Ranking antibody variants against a HicB-like antitoxin

The target is a bacterial protein containing a HicB-like antitoxin domain.

Target sequence: MVEIQPIRVQVELEEDGRFLASVPDLPGVMAYGSNADEAIRKVKSIALQVLADMIESGDDVPAPLKVLFAA

Starting antibody Fv, with heavy (HC) and light (LC) chains each numbered sequentially: VH: QVQLVQSGAEVKKPGSSVKVSCKASGGTFSDYFIHWVRQAPGQGLEWIGRIDPSDGKTNYNQKFKGRATITADKSTSTAYMELSSLRSEDTAVYYCARDYYADGTYPAYWGQGTLVTVSS VL: QIQLTQSPSSLSASVGDRVTITCSASSSVEVLYWYQQKPGKAPKAWIYYTSKLMSGVPSRFSGSGSGTDYTLTISSLQPEDFATYYCQQFKSSRVTFGGGTKVEIK

Backbone model:
Amino acid sequence: MVEIQPIRVQVELEEDGRFLASVPDLPGVMAYGSNADEAIRKVKSIALQVLADMIESGDDVPAPLKVLFAA
Amino acid sequence: QVQLVQSGAEVKKPGSSVKVSCKASGGTFSDYFIHWVRQAPGQGLEWIGRIDPSDGKTNYNQKFKGRATITADKSTSTAYMELSSLRSEDTAVYYCARDYYADGTYPAYWGQGTLVTVSS
Amino acid sequence: QIQLTQSPSSLSASVGDRVTITCSASSSVEVLYWYQQKPGKAPKAWIYYTSKLMSGVPSRFSGSGSGTDYTLTISSLQPEDFATYYCQQFKSSRVTFGGGTKVEIK
């Protein structure tokens, strides 16, 4: 049985003192913040923009987004 | 729509400095990284560095660290790149470029370029 | 610092040909980006996140790859596709470009 997992966010501290958030399910999506909360908020916003573009262009999207809408 | 307009061409002597400007419109200036990239005649693209206008933090190609200074002025939506101790091999077209998604990873919207010629 | 090696450095091809350009990274990268540049003009963002086409890019273009090995393919070359193509990567807060591949008319 396959369970749908949430879209995960990772956060790490970079050498220049900024936090880098990334989204493993969306390779390349990342954002910086002065603290973890800011980086997470920014990367979620970017991820949603990327996902919106993917839907509009007809690209395959992660399972959690597929189940969010019903037609 | 995103638009980047750069300052005009410059002719400089060896040993001097040049400061190229890049005025951005179409979007929130402080949300997006500005990259600087140069291209010598007949050569490929060479990344100089980038700036996050929200906090002024920069990252540089190691080759240019110590000679290049990238700054941003949020009040005028303008980024700057200054290159010091110029030599003839610094002759190139200098581009500014803004990220697509504000992720700092890829310059997507490019200025028209600024030719900097270094000659005696 | 990651180095990107593009191959070939130049090629000559005819309209209608299938063209494949490779970009090899010195160490693994997550995704790759491509640019098209015509003489006297700024580069144009072309392919992002390895395989996604920028708006307005014709569907004859495709990108693929993972790890260290990536490709840009033009399924049927058109007159407007004669240009220089650059790959680009991002890792550890730094951007690197490949050396470029010039596509010329045969």

Every structure and every change in binding described here comes from computation, and none has been measured.

The first variant, HC D103->S, is predicted to bind about as well as the starting design. The aspartate, in CDR-H3, only grazes target G28, M30 and I46, while serine rests against M30 and hydrogen bonds to its backbone. The closer contact brings no clear benefit, so the start remains the parent, the best design so far and the basis for the next swap.

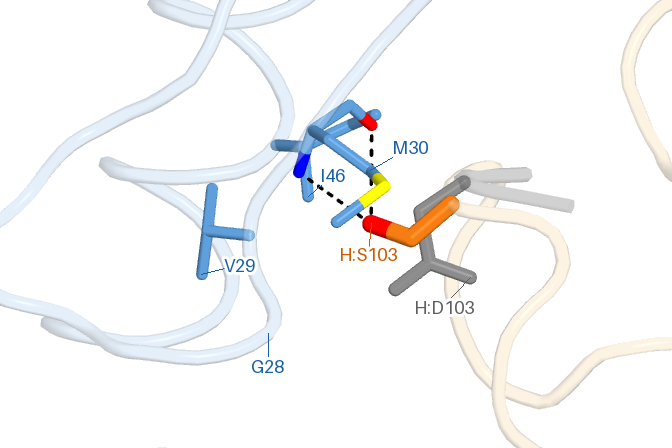
HC D103->S beside target G28, V29, M30 and I46, with the old side chain in gray, the new one in orange and target residues in blue. These views use one predicted model apiece and draw its polar contacts as dashes; the text follows the consensus of the predictions, so the two can differ.

The LC F90->Y variant has modelled binding roughly equivalent to the parent's. Either ring at this CDR-L3 position sits against target M30. Tyrosine adds a hydrogen bond to target Y32, and HC N59 gains one to target D16. Such bonds may only repay the cost of taking polar groups out of water. Phenylalanine stays.

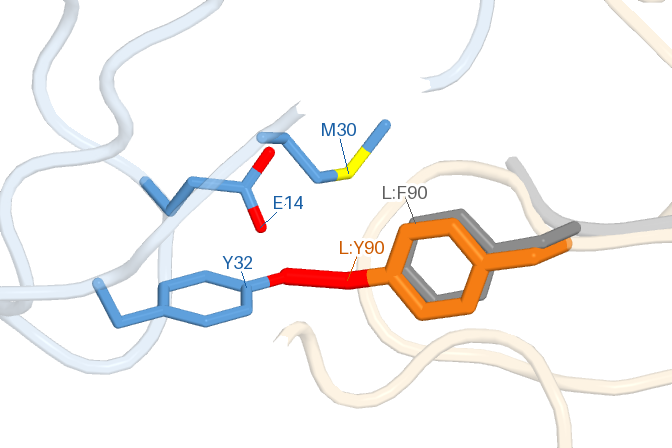
LC F90->Y with target E14, M30 and Y32.

LC K52->V, set against the parent, is predicted to be far worse. The CDR-L2 lysine lies along target M54 and forms a salt bridge with target D59. Valine is short and uncharged, so losing that bridge is a plausible cause, though the variant cannot be placed reliably on the target.

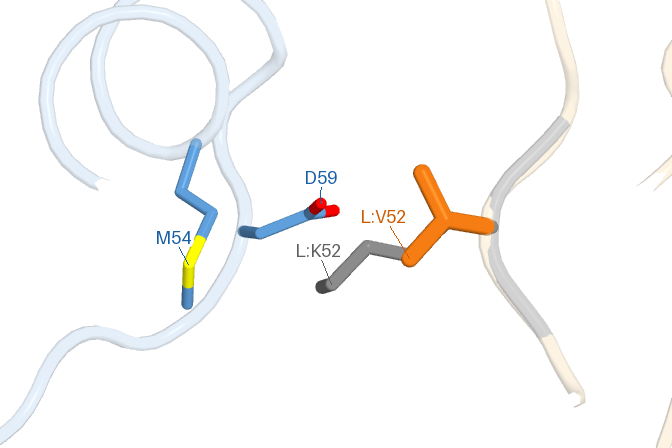
LC K52->V laid onto the parent's pose, with target M54 and D59.

Prediction places LC E30->S level with the parent. In CDR-L1, glutamate leans on target P27, which serine hardly reaches. Elsewhere, HC R50 gains contact with target Y32 and HC Y101 loses its packing against target D53. Close contact between this position and P27 seems dispensable, but the swap offers no gain and is not kept.

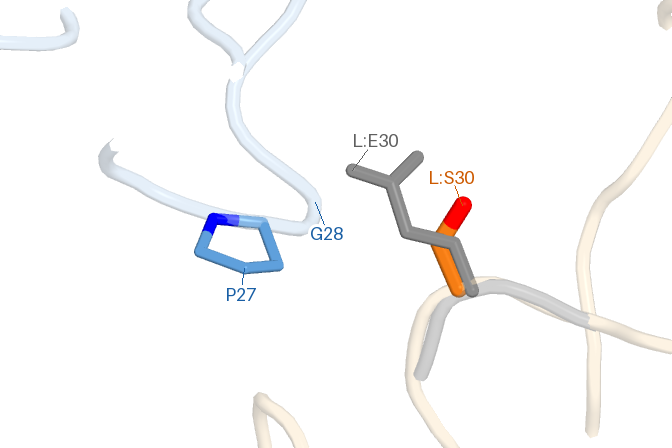
LC E30->S with target P27 and G28.

The HC F33->N variant is predicted to bind better than the parent. Neither side chain at this CDR-H1 position holds a steady contact with the target, and LC S93 even loses its hydrogen bond to target Y32. The contacts do not explain the gain. This variant becomes the parent.

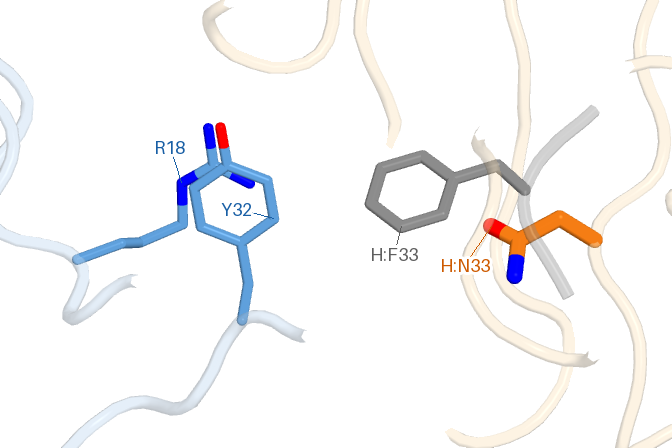
HC F33->N with target R18 and Y32.

HC D103->S and LC K52->R, made together, come out ahead of the parent in predicted binding. HC S103 brushes target M30 and I46, as the aspartate did, along with Y32. LC R52 keeps the lysine's contacts with target M54 and D59, and adds hydrogen bonds to target S57 and the backbone of D53. Arginine's broad, charged tip is well suited to engaging several partners at once.

Elsewhere, HC N59 bonds to target R18 and LC S93 regains its bond to target Y32, while HC Y101 loses packing against target D53. This comparison alone cannot divide the credit between the swaps. Both pass into the new parent.

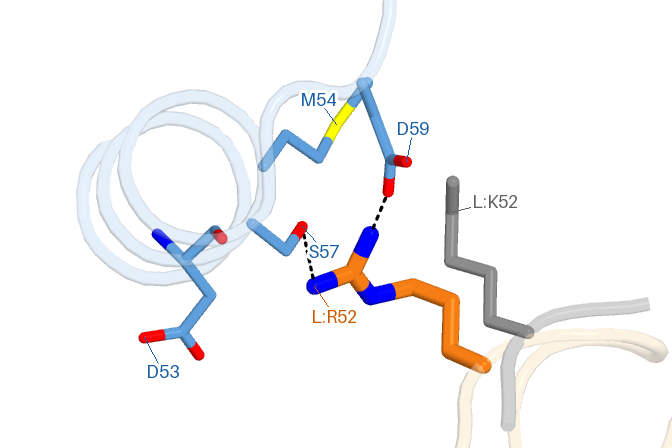
LC K52->R with target D53, M54, S57 and D59.

Modelling puts the reversal LC R52->K far below the parent, with no dependable bound structure. Because HC S103 is still present, this isolates the arginine as important, perhaps for its reach and extra hydrogen bonding. Earlier parents did dock with lysine here, so the size of the drop is not fully explained. Arginine stays.

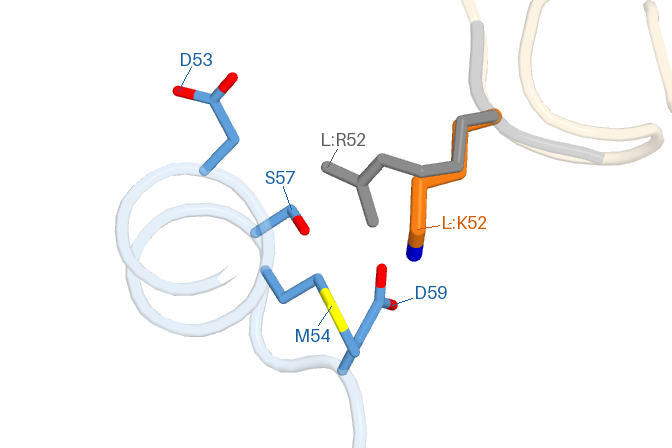
LC R52->K laid onto the parent's pose, with target D53, M54, S57 and D59.

The LC Y33->I variant is expected to bind far worse than the parent. This CDR-L1 tyrosine only skims target G28, and isoleucine makes no lasting contact. Nearby LC V31 also loses its hold on target P27, which suggests that the ring supports the loop's shape.

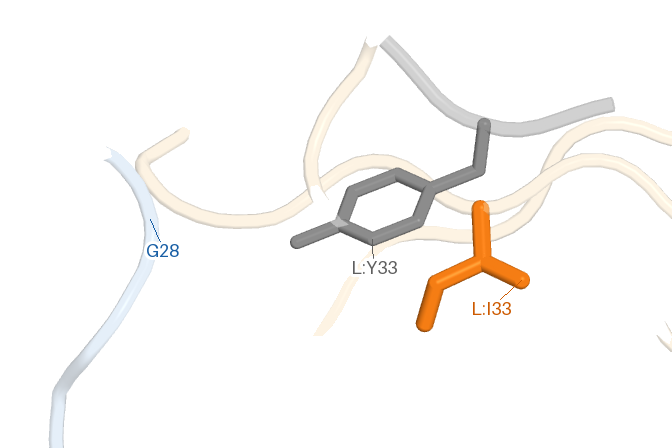
LC Y33->I with target G28.

LC Y33->G versus the parent is also a large predicted loss. Glycine has no steady target contact, and LC E30 and LC V31 both move from target P27 to M30. Removing the side chain appears to let the loop slide out of position.

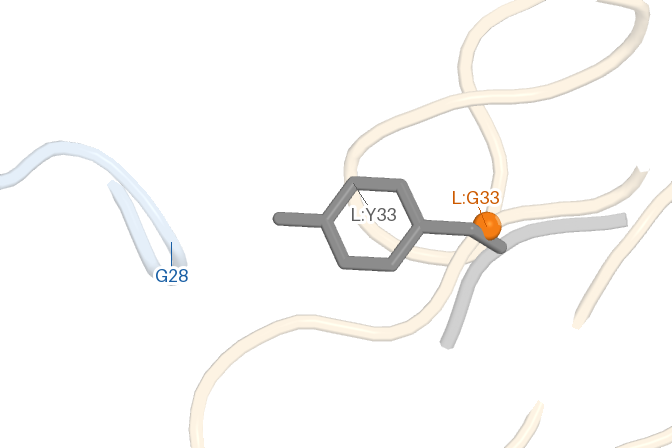
LC Y33->G with target G28.

The calculation ranks LC Y33->T below the parent. Threonine likewise fails to engage the target. LC E30 and LC V31 leave target P27, the valine meets target M30, and LC R52 loses its bond to the backbone of target D53. The penalty is milder than for isoleucine or glycine, but all three separate LC V31 from P27, consistent with tyrosine acting as a brace. It stays in the parent.

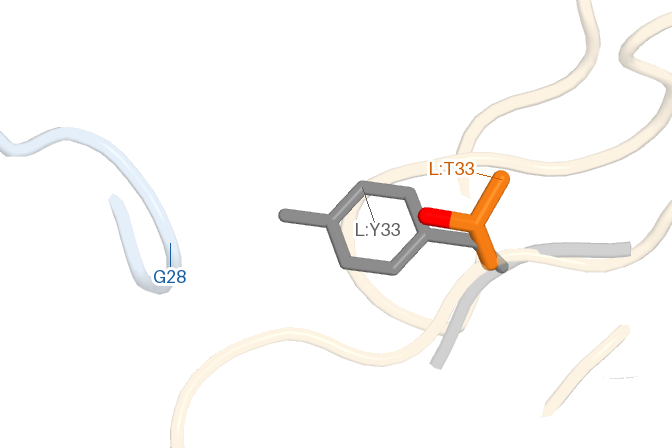
LC Y33->T with target G28.

The HC N59->R variant has far worse predicted binding than the parent. The CDR-H2 asparagine hydrogen bonds to target R18, whereas the arginine variant yields no trustworthy pose. Repulsion is a reasonable guess, since HC R50 and HC K57 already put positive charge near that target arginine.

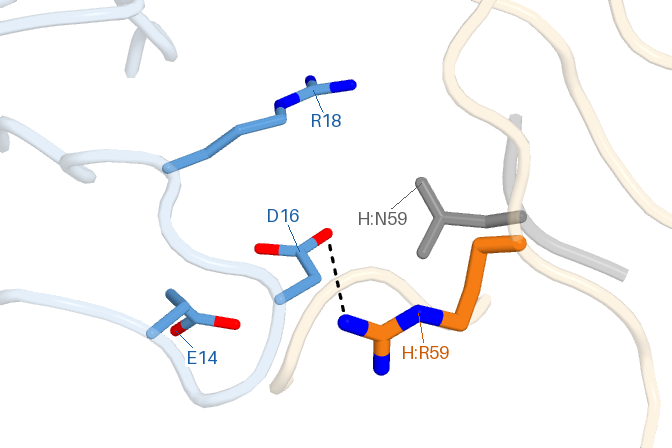
HC N59->R with target E14, D16 and R18.

LC S93->R, compared with the parent, is computed to be far worse. The CDR-L3 serine hydrogen bonds to target E14 and Y32, and its backbone also bonds to Y32. Arginine instead lies against both and forms a salt bridge with E14. LC R52 gains packing against target D53, but LC F90 loses target Y32 and LC E30 loses target P27. The new salt bridge apparently cannot make up for disturbing a close polar fit.

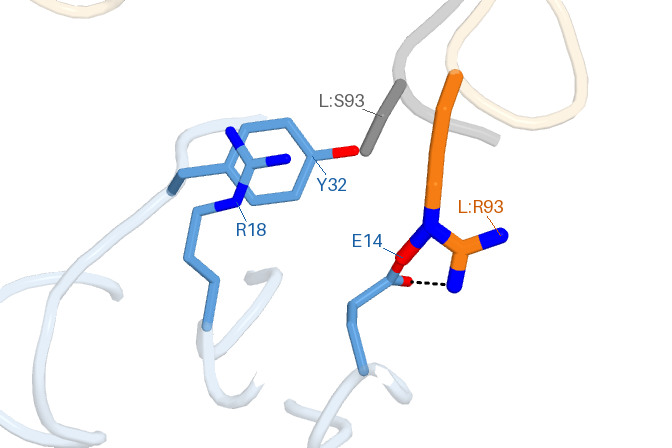
LC S93->R with target E14, R18 and Y32.

Prediction places HC S103->W far below the parent. Serine sits lightly by target M30, Y32 and I46, while tryptophan settles against target K42. HC Y101 regains packing against target D53, but HC T105 comes off target M30 and LC E30 off target P27. The large ring probably finds room only by shifting the binder.

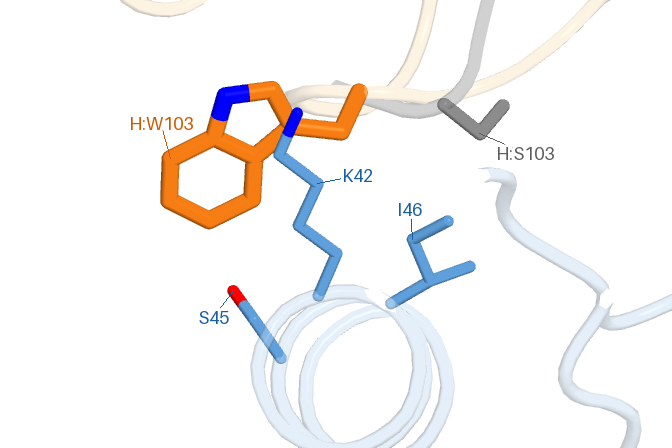
HC S103->W with target K42, S45 and I46, the parent laid onto the variant's pose.

The LC F90->M variant is modelled as binding far worse than the parent. Phenylalanine now contacts both target M30 and Y32, and with methionine the bound arrangement is uncertain. A flexible chain, although hydrophobic, may be a poor substitute for a flat, rigid ring.

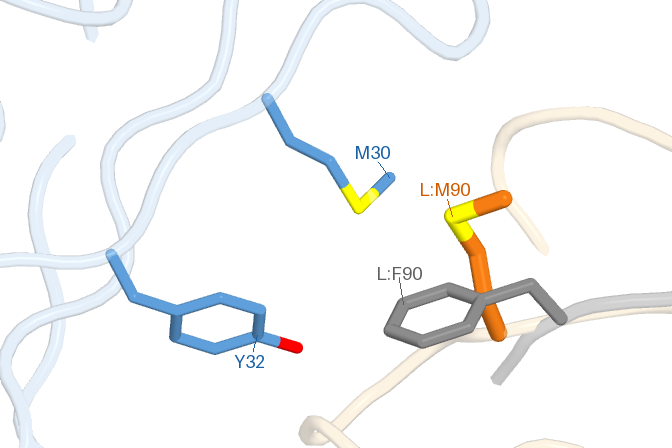
LC F90->M with target M30 and Y32.

HC K57->W, set against the parent, is predicted to bind better. The CDR-H2 lysine rests against target R18, and tryptophan covers both R18 and Y32. Around it, HC D55 gains a salt bridge with target R18, HC R50 no longer sits close to that like charge, and HC N59 gives up its hydrogen bond to it. An aromatic face is a good partner for arginine, and removing a positive charge probably helps too. This variant becomes the parent.

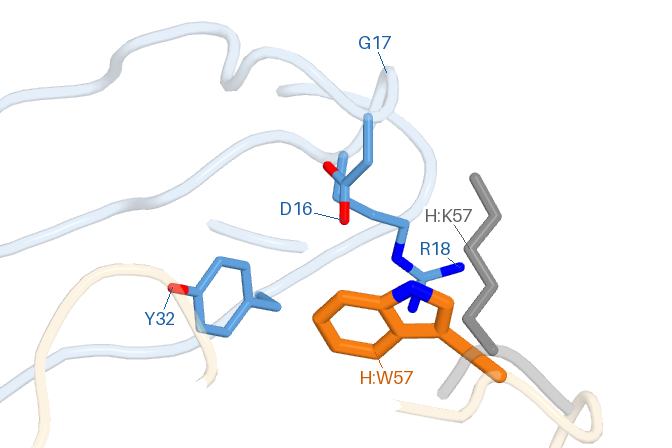
HC K57->W with target D16, G17, R18 and Y32.

Modelling ranks LC F90->L below the parent. Where phenylalanine spans target M30 and Y32, leucine just grazes M30, and HC T105 loses its contact with that methionine too. As with LC F90->M, hydrophobic character without the ring seems insufficient.

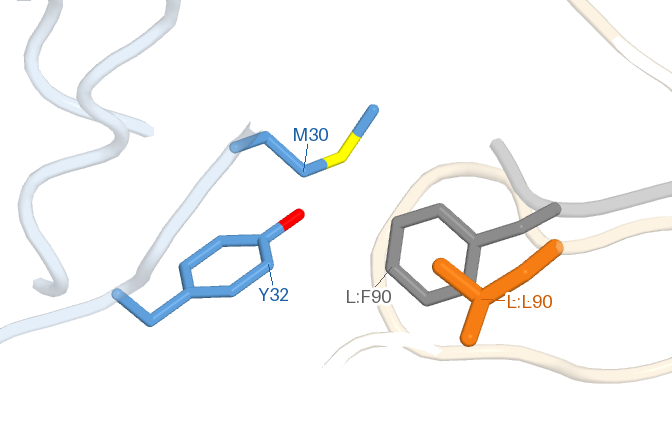
LC F90->L with target M30 and Y32.

The HC S103->P variant is expected to bind far worse than the parent. Serine's faint contacts with target M30, Y32 and I46 become equally faint ones with M30, A31 and I46, which does not explain the drop. Proline restricts the backbone and removes its amide hydrogen, so it may distort CDR-H3.

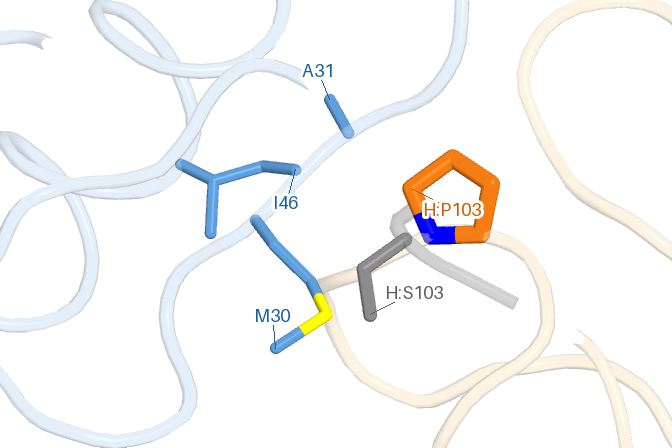
HC S103->P with target M30, A31 and I46.

LC Y49->S together with LC R52->P comes out far behind the parent in predicted binding. In CDR-L2, the tyrosine's packing across target G28, V29 and V50 gives way to serine hydrogen bonds with the backbone of P27 and G28. Proline keeps neither of the arginine's contacts in this parent, with target M54 and D59. LC S93 also trades a bond to target Y32 for one to D16, and LC E30 leaves target P27. Either swap could be responsible, and neither is kept.

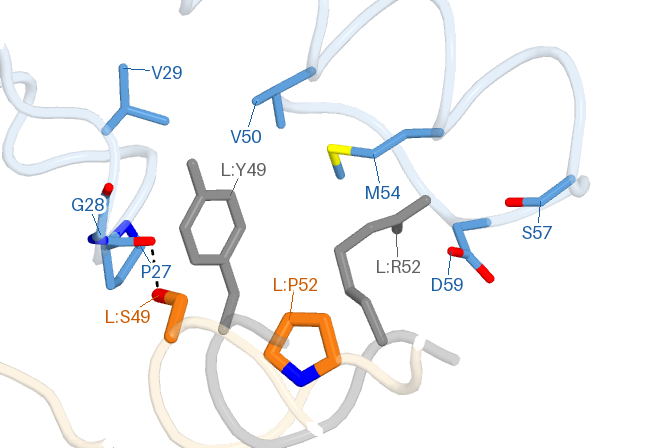
LC Y49->S and LC R52->P with target P27, G28, V29, V50, M54, S57 and D59.

The best design of the series carries HC F33->N, HC K57->W, HC D103->S and LC K52->R. It is predicted to bind far better than the start, and its interface is modelled with confidence.

Final sequence: VH: QVQLVQSGAEVKKPGSSVKVSCKASGGTFSDYNIHWVRQAPGQGLEWIGRIDPSDGWTNYNQKFKGRATITADKSTSTAYMELSSLRSEDTAVYYCARDYYASGTYPAYWGQGTLVTVSS VL: QIQLTQSPSSLSASVGDRVTITCSASSSVEVLYWYQQKPGKAPKAWIYYTSRLMSGVPSRFSGSGSGTDYTLTISSLQPEDFATYYCQQFKSSRVTFGGGTKVEIK

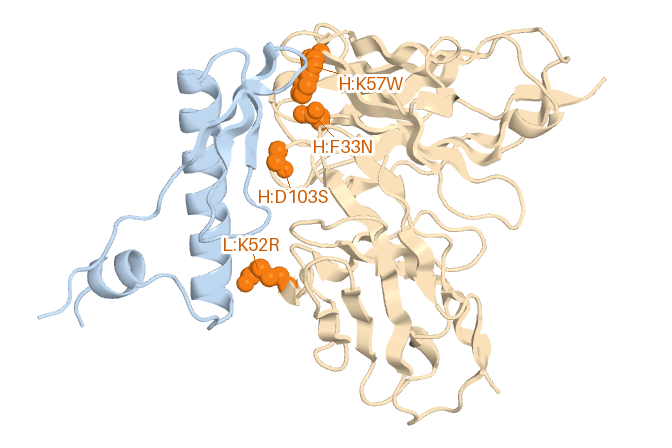
The whole final complex, with the target in pale blue, the binder in pale orange and side chains that differ from the start as orange spheres.

Along the target's strands, the predictions favor aromatic side chains: tryptophan at HC 57 against target R18 and Y32, and phenylalanine at LC 90 against target M30 and Y32. Tyrosine does about as well at LC 90 in the starting design, while leucine and methionine fall short in later parents. HC D55 supplies a negative partner for target R18, HC T105 rests on target M30, and the small, polar LC S93 hydrogen bonds to target Y32.

On the helical side, they favor arginine at LC 52, long enough to lie on target M54 and pair with D59 in the adjoining loop. HC Y101 covers target I46, Q49 and V50 and bonds to D53, while LC Y49 covers target G28, V29 and V50, though neither tyrosine is tested alone. LC E30 and LC V31 meet the target loop around P27, apparently supported by tyrosine at LC 33. Asparagine is preferred to phenylalanine at HC 33 for reasons the contacts do not show.

The predictions argue against adding positive charge near target R18, putting tryptophan or proline at HC 103, placing arginine at LC 93, or giving up LC R52 or the rings at LC 33 and LC 90. They also suggest judging any new hydrogen bond or salt bridge by what it displaces, since an added contact alone does not ensure better predicted binding.